# A nanobody against a bacterial helix-turn-helix protein

The target was a bacterial HTH cro/C1-type domain-containing protein, possibly a single domain of it: MEDKFGYMEIRLNELLKKKGLSKNKLSYKAEMNWKQIDNYCTNNITRLDVFVLCKLCTVLDCKIEDLLVFHPSETK

The starting binder was a nanobody of 122 residues: EVQLQASGGGLVQAGGSLRLSCAASGSNFRTYAMAWYRQSPGKERELVAKSIKKHTTYADSVKGRFTISNDAAKNTVDLQMNSLKPEDTAVYYCNAWVQLLGDPDDVGGEVWGQGTQVTVSS

The site took in the target's helical residues N13, E14, L16, K17, K23, N24, W34, C41 and T42, strand residues Y7, E9 and H71, and loop residues including S22, N43 and E74. The nanobody's CDR1 lay against C41 to N43, CDR2 reached the strands and both ends of the chain, and CDR3 covered the stretch from N13 to N24. Positions are numbered sequentially along each chain, not by an antibody scheme.

All structures and binding effects described here were computed with a model, not measured. Each variant was built on the best design so far and compared with it.

## The chain ends and the target's S22 to N24

The first swap was T56R, in CDR2, where the threonine hydrogen-bonded to the backbone of the target's M1. Bearing this substitution, the binder was predicted to bind with about the same strength, and the starting design was kept. R56 found no lasting partner. Elsewhere, the binder's K63 gained a salt bridge to the target's E74, while its K53 left the target's N43. The bond to M1 was apparently dispensable, or its loss was offset.

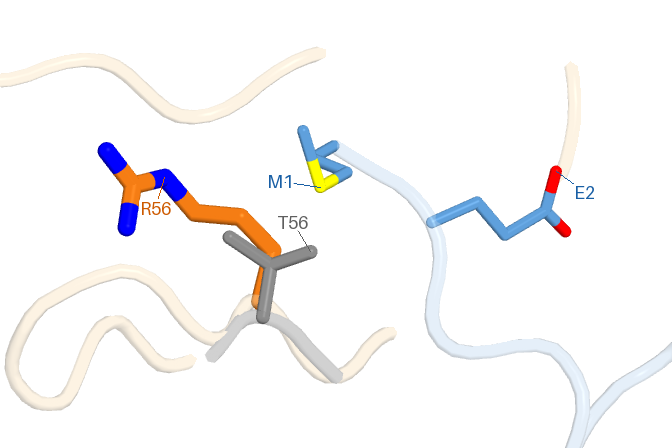
T56R near the target's M1 and E2, with the old side chain in gray, the new one in orange and target residues in blue. In every panel, a dashed line is a polar contact in that particular model; some don't hold up in repeat predictions, and the text doesn't count them.

In CDR3, D105N replaced an aspartate that lay against the target's N24 and hydrogen-bonded to S22 and the backbone of K23 and N24. The predicted hold on the target became looser, and the model could not place the binder reliably. Asparagine keeps the shape of aspartate but loses the charge and trades an acceptor oxygen for a donor group. This site probably favored a carboxylate able to accept hydrogen bonds on both oxygens.

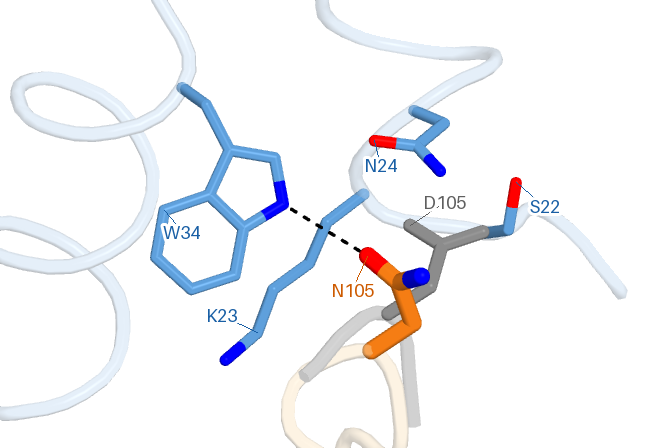
D105N with the target's S22, K23, N24 and W34.

Y58K changed a CDR2 tyrosine that rested against the target's E74. Per the model, it probably enhanced recognition, and this variant became the best design so far. K58 kept the contact and added a salt bridge to E74, while the binder's K63 lost touch with that residue. A positive charge likely complemented the glutamate better than a neutral ring did.

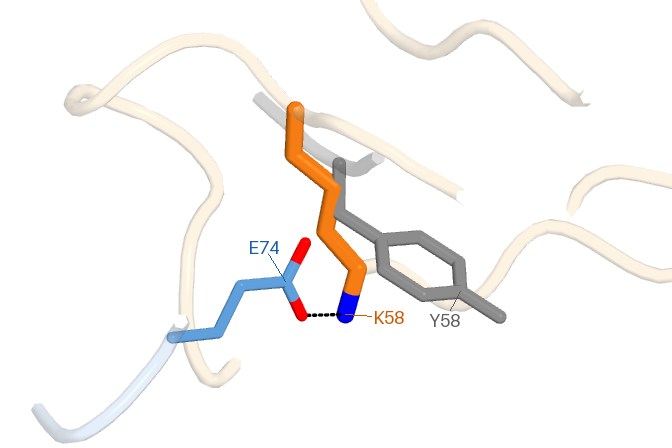
Y58K beside the target's E74.

## The T42 to N44 patch and the flanks of CDR3

Y32F/D106N/G109N altered CDR1 and CDR3 together. Y32 touched the target's T42 and hydrogen-bonded to N43, while D106 and G109 only grazed the target's K23 and K17, respectively. With these substitutions, the binder was predicted to bind far less strongly. No dependable pose emerged. A hydroxyl, a negative charge and a flexible glycine had all gone at once, so the loss could not be assigned to any one swap.

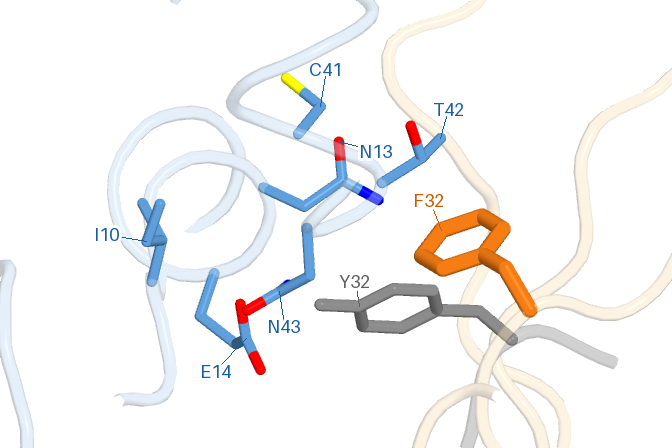
Y32F with the target's I10, N13, E14, C41, T42 and N43.

Q99L/P104N/G108N lay wholly in CDR3. Q99 brushed the target's N13, P104 leaned on W34 and made a backbone hydrogen bond to K23, and the backbone of G108 bonded to K17. The modelled hold was much looser, and the binder's position became uncertain. Proline restricts a backbone and glycine permits unusual turns, so replacing both may have reshaped the loop, although Q99L could also have contributed.

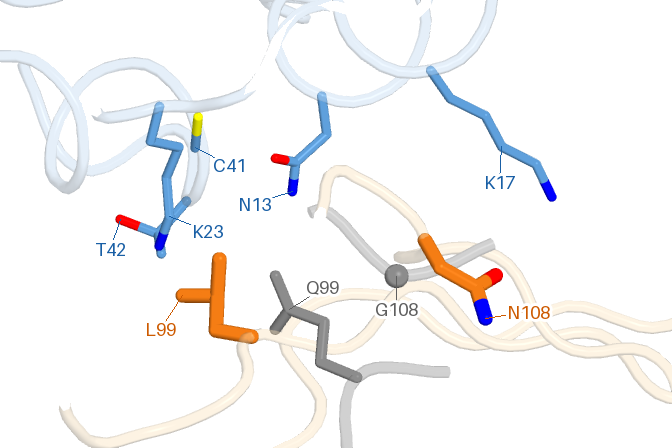
G108N and Q99L with the target's N13, K17, K23, C41 and T42.

Y32M changed only the CDR1 tyrosine that met the target's T42 and N43. The model indicated that recognition probably improved, and the swap was carried forward alongside Y58K. M32 still lay against T42 but made no hydrogen bond to N43, so that bond was evidently not required. A flexible nonpolar chain may have fitted more comfortably than a ring, but the contacts alone did not explain the gain.

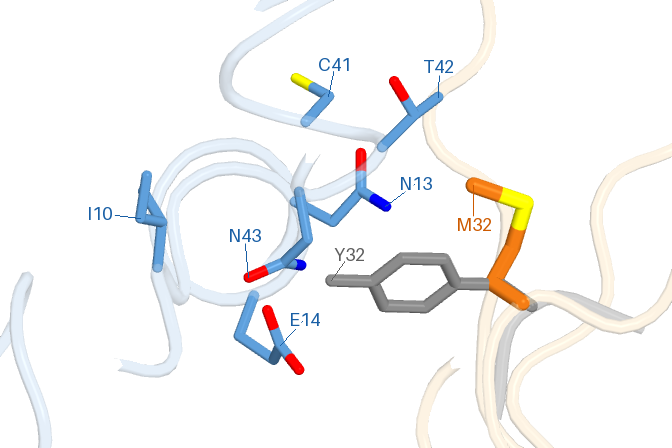
Y32M among the target's I10, N13, E14, C41, T42 and N43.

K53R replaced a CDR2 lysine that now lay along the target's N43, hydrogen-bonding to its backbone and to N44. The binder bearing it was predicted to bind less strongly. R53 touched both asparagines but formed neither bond. Since the charge was conserved, the geometry of the lysine's compact amino group probably mattered.

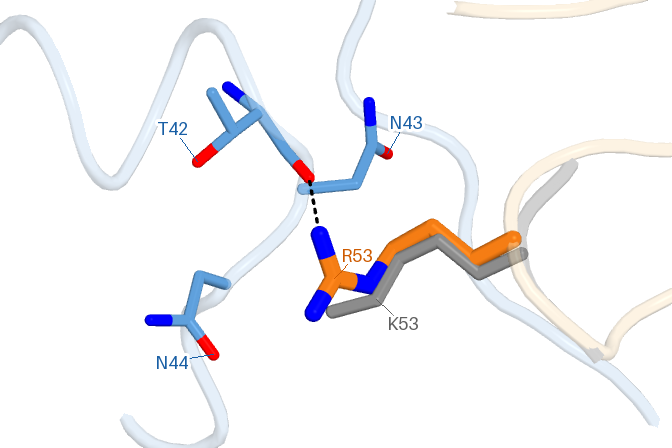
K53R with the target's T42, N43 and N44.

P104L replaced the CDR3 proline that sat on the target's W34 and bonded through its backbone to K23. The computed effect was a far looser hold. The model settled on no trustworthy arrangement of the complex. Leucine would ordinarily suit a tryptophan neighbor, but its branched, nonpolar side chain may have been awkward at this point in the loop.

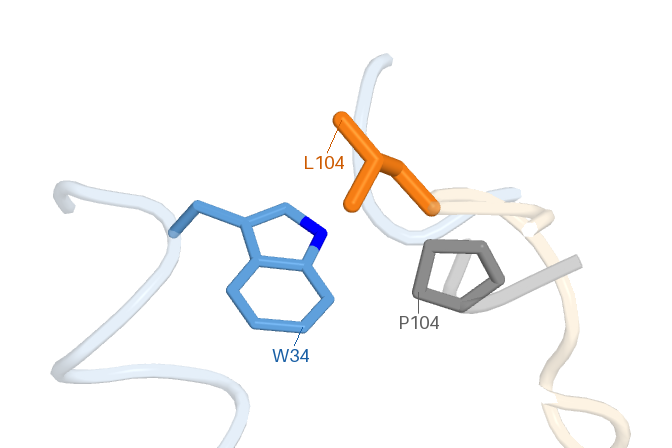
P104L beside the target's W34.

K53L/T56N/G108E involved both CDR2 and CDR3. K53 bonded to the target's N43 and N44, T56 by now only skimmed M1 and Y7, and the G108 backbone bonded to K17. Per the model, the combination probably impaired recognition severely, leaving no reliable pose. Leucine cannot make the lysine's hydrogen bonds, and a side chain at 108 may have strained the loop, but neither effect was isolated.

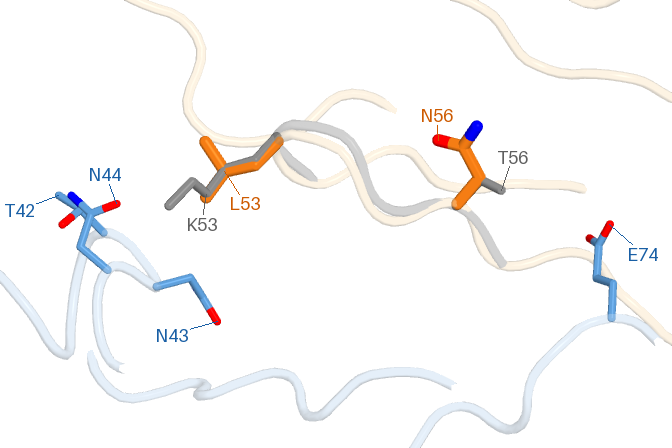
K53L and T56N laid onto the earlier design's pose, with the target's T42, N43, N44 and E74.

## The helix face and neighboring contacts

W97M replaced the CDR3 tryptophan that spread across the target's N13, E14 and K17. This binder was predicted to bind much less strongly and could not be docked with confidence. A broad, rigid indole can cover the aliphatic portions of several polar side chains on a helix, and the slimmer methionine probably could not.

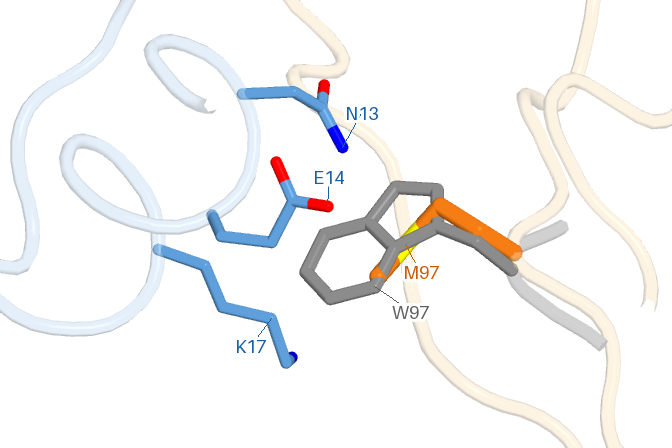
W97M against the target's N13, E14 and K17.

K53V returned to the lysine bonded to the target's N43 and N44. The predicted hold loosened. V53 made only glancing contact with the target's T42. Elsewhere, the binder's I52 gained contact with the target's Y7, and its D105 stopped resting against K23. Valine has neither reach nor a donor group, which supported the inference that this position needed a well-placed amino group.

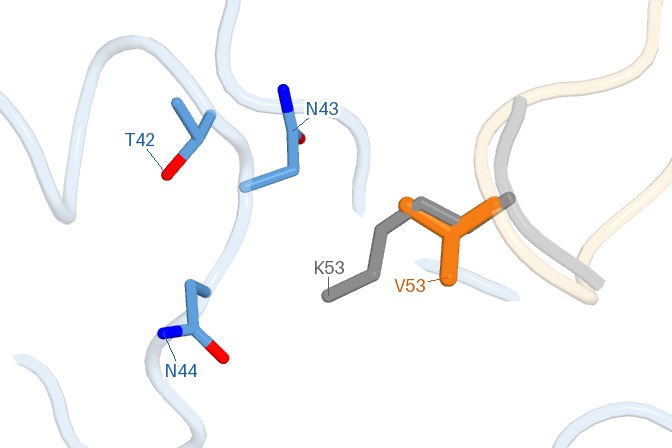
K53V with the target's T42, N43 and N44.

K58R/D105A/D106N changed three charged residues. K58 formed the salt bridge to the target's E74, and D106 lay at the fringe of K23. D105 now hydrogen-bonded to the target's S22, N24 and W34, as well as to the backbone of K23 and N24. In the model, recognition was probably much impaired, and no convincing complex formed. Alanine can make none of those side-chain bonds, so D105A was a plausible cause, though the other swaps were never tested alone.

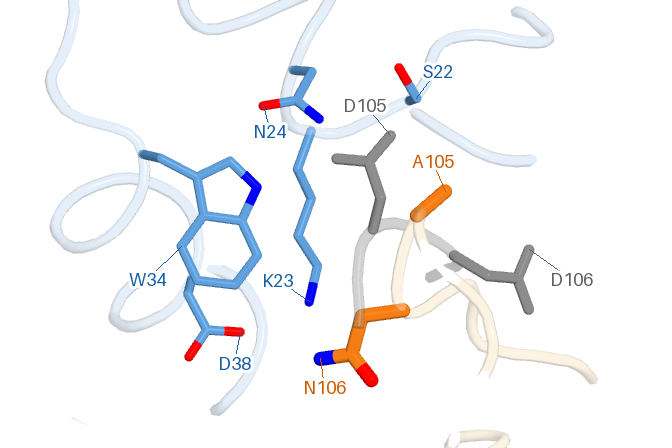
D105A and D106N laid onto the earlier design's pose, with the target's S22, K23, N24, W34 and D38.

P104E put an acid in place of the proline that contacted the target's W34 and K23. With it, the binder was predicted to bind with essentially unchanged strength, and the best design so far was retained. E104 preserved both the backbone bond to K23 and the contact with W34, while the binder's K54 lost contact with the target's M1. The proline ring was therefore not indispensable. Glutamate may have suited the lysine-rich surroundings better than leucine or asparagine, although no salt bridge appeared.

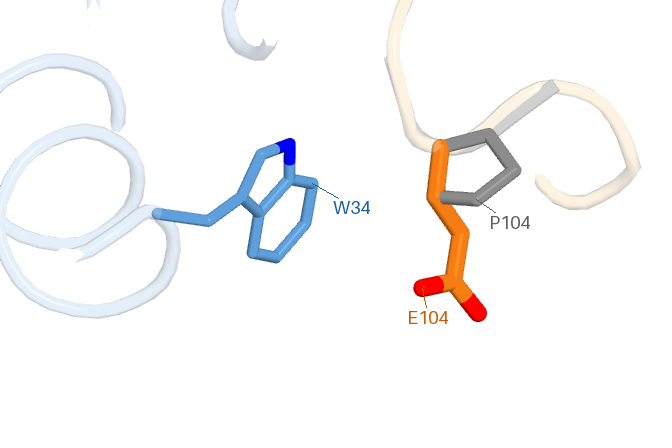
P104E beside the target's W34.

## CDR2 and CDR3 across the whole site

In I52L/T56F/D105E, the original I52 touched the target's E9 and N43, T56 grazed M1 and Y7, and D105 held its network of bonds from S22 to W34. The modelled hold was looser. L52 kept E9 but not N43, and F56 only brushed the target's D3 and Y7. E105 still bonded to the backbone of K23 and N24 but lost the other bonds to S22, N24 and W34, and the binder's G108 lost its bond to K17. The extra methylene at 105 may have pushed the loop out of register, though the companion swaps left this uncertain.

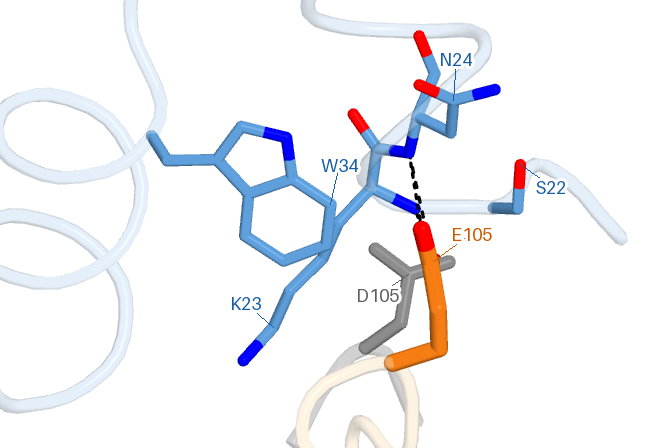
D105E with the target's S22, K23, N24 and W34.

T56K/W97R/V107P replaced the marginal T56, the tryptophan covering the target's N13, E14 and K17, and a valine nestled among N13, L16, K17 and K23. The model suggested a steep loss of recognition and gave no credible pose. Arginine at 97 could have been repelled by K17, and proline at 107 could have distorted the backbone. The individual effects remained unresolved.

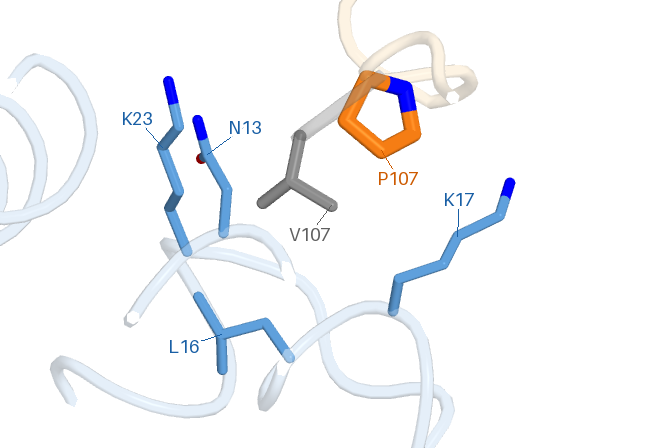
V107P laid onto the earlier design's pose, with the target's N13, L16, K17 and K23.

I52L/T56D/D105H again altered the isoleucine on the target's E9 and N43, the threonine near M1 and Y7, and the aspartate bonded around S22 to N24. Bearing these swaps, the binder was expected to bind far less strongly, and its placement was unreliable. A bulky imidazole probably could not stand in for the carboxylate, although T56D also brought a negative charge toward the target's acidic N-terminus.

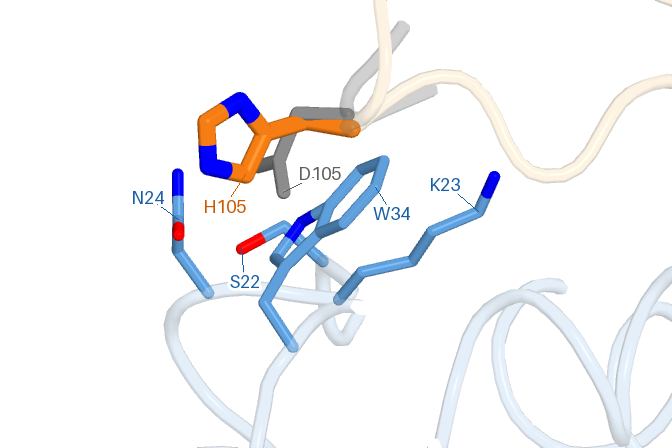
D105H laid onto the earlier design's pose, with the target's S22, K23, N24 and W34.

R30S/I52L/G102D made one swap in each CDR. R30 skimmed the target's D38 and T42, I52 touched E9 and N43, and G102 had no persistent partner. The predicted hold tightened, and this variant became the best design so far. Neither S30 nor D102 made lasting contact, and L52 touched only E9. The binder's T57 regained a hydrogen bond to the target's Y7, while K54 left M1 and the D105 side chain lost its contact and backbone bond with K23. The lower net charge may have suited the target's lysines, but the contacts gave no clear explanation and no single swap could be credited.

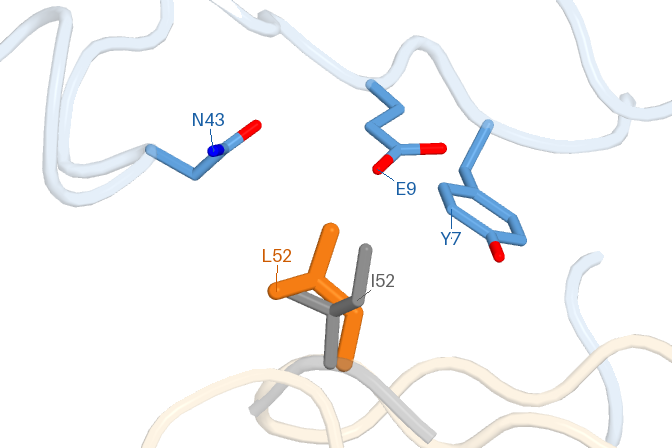
I52L with the target's Y7, E9 and N43.

H55R/K58F/G108S replaced three interface residues. H55 lay against the target's D3 and Y7 and hydrogen-bonded to D3, K58 held E74 by a salt bridge and a backbone bond, and the G108 backbone bonded to K17. Per the model, recognition probably suffered greatly, and the pose was left undefined. Phenylalanine necessarily gave up the salt bridge, but the swaps at 55 and 108 may have mattered as much.

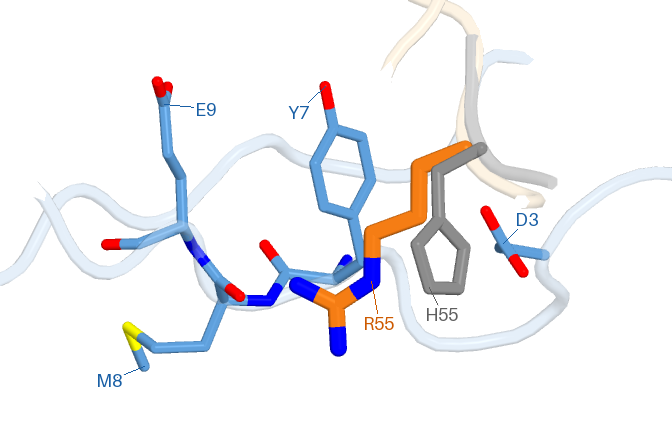
H55R laid onto the earlier design's pose, with the target's D3, Y7, M8 and E9.

H55Y/T57V/G108Y changed the histidine on the target's D3 and Y7, the threonine hydrogen-bonded to Y7, and the glycine bonded to K17. The resulting binder was predicted to bind much less strongly, with no well-supported pose. Valine lacks the threonine hydroxyl, and tyrosine at 108 adds bulk where there had been no side chain. Every variant that replaced G108 fared far worse, suggesting a need for glycine, although each carried other swaps too.

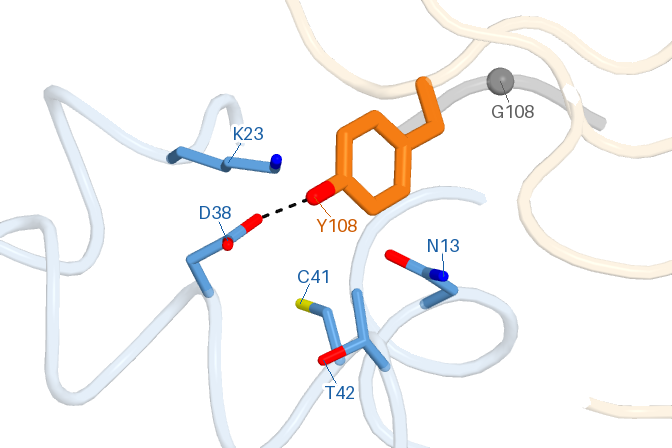
G108Y with the target's N13, K23, D38, C41 and T42.

## The interface as a whole

The best design overall carried R30S/Y32M/I52L/Y58K/G102D: EVQLQASGGGLVQAGGSLRLSCAASGSNFSTMAMAWYRQSPGKERELVAKSLKKHTTKADSVKGRFTISNDAAKNTVDLQMNSLKPEDTAVYYCNAWVQLLDDPDDVGGEVWGQGTQVTVSS

It was predicted to bind far better than the starting nanobody, and its interface was modelled with moderate confidence.

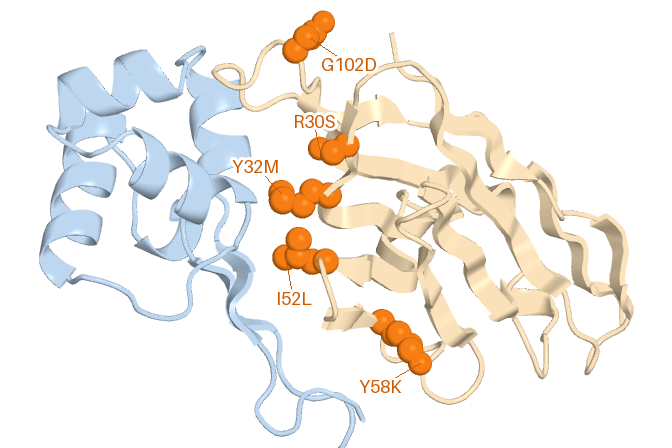
The final complex, with the target in pale blue, the binder in pale orange and the side chains that differ from the start as orange spheres.

The predictions favored preserving the contact residues of CDR3. A broad tryptophan at 97 covered the target's N13, E14 and K17, and a short carboxylate at 105 gathered hydrogen bonds around S22, N24 and W34. Single swaps supported both choices. Valine at 107 and glycine at 108 were also favored, though only on evidence from combined swaps. Position 104 accepted proline or glutamate against the target's W34.

In CDR1 and CDR2, the predictions favored methionine at 32 against the target's T42, lysine at 53 for N43 and N44, and lysine at 58 opposite E74. The binder's H55 and T57 bonded to the target's D3 and Y7, respectively, but were never changed alone, and its K50 paired with E9 without being tested. Position 56 appeared peripheral, and S30, L52 and D102 were favored only as a set.

The predictions argued against shrinking W97, neutralizing D105, placing leucine at 104 or exchanging K53 even for arginine, and less certainly against lengthening D105 or adding a side chain at 108. At the central contacts, the modelled interface called for the precise length and shape of a side chain as well as its general chemistry.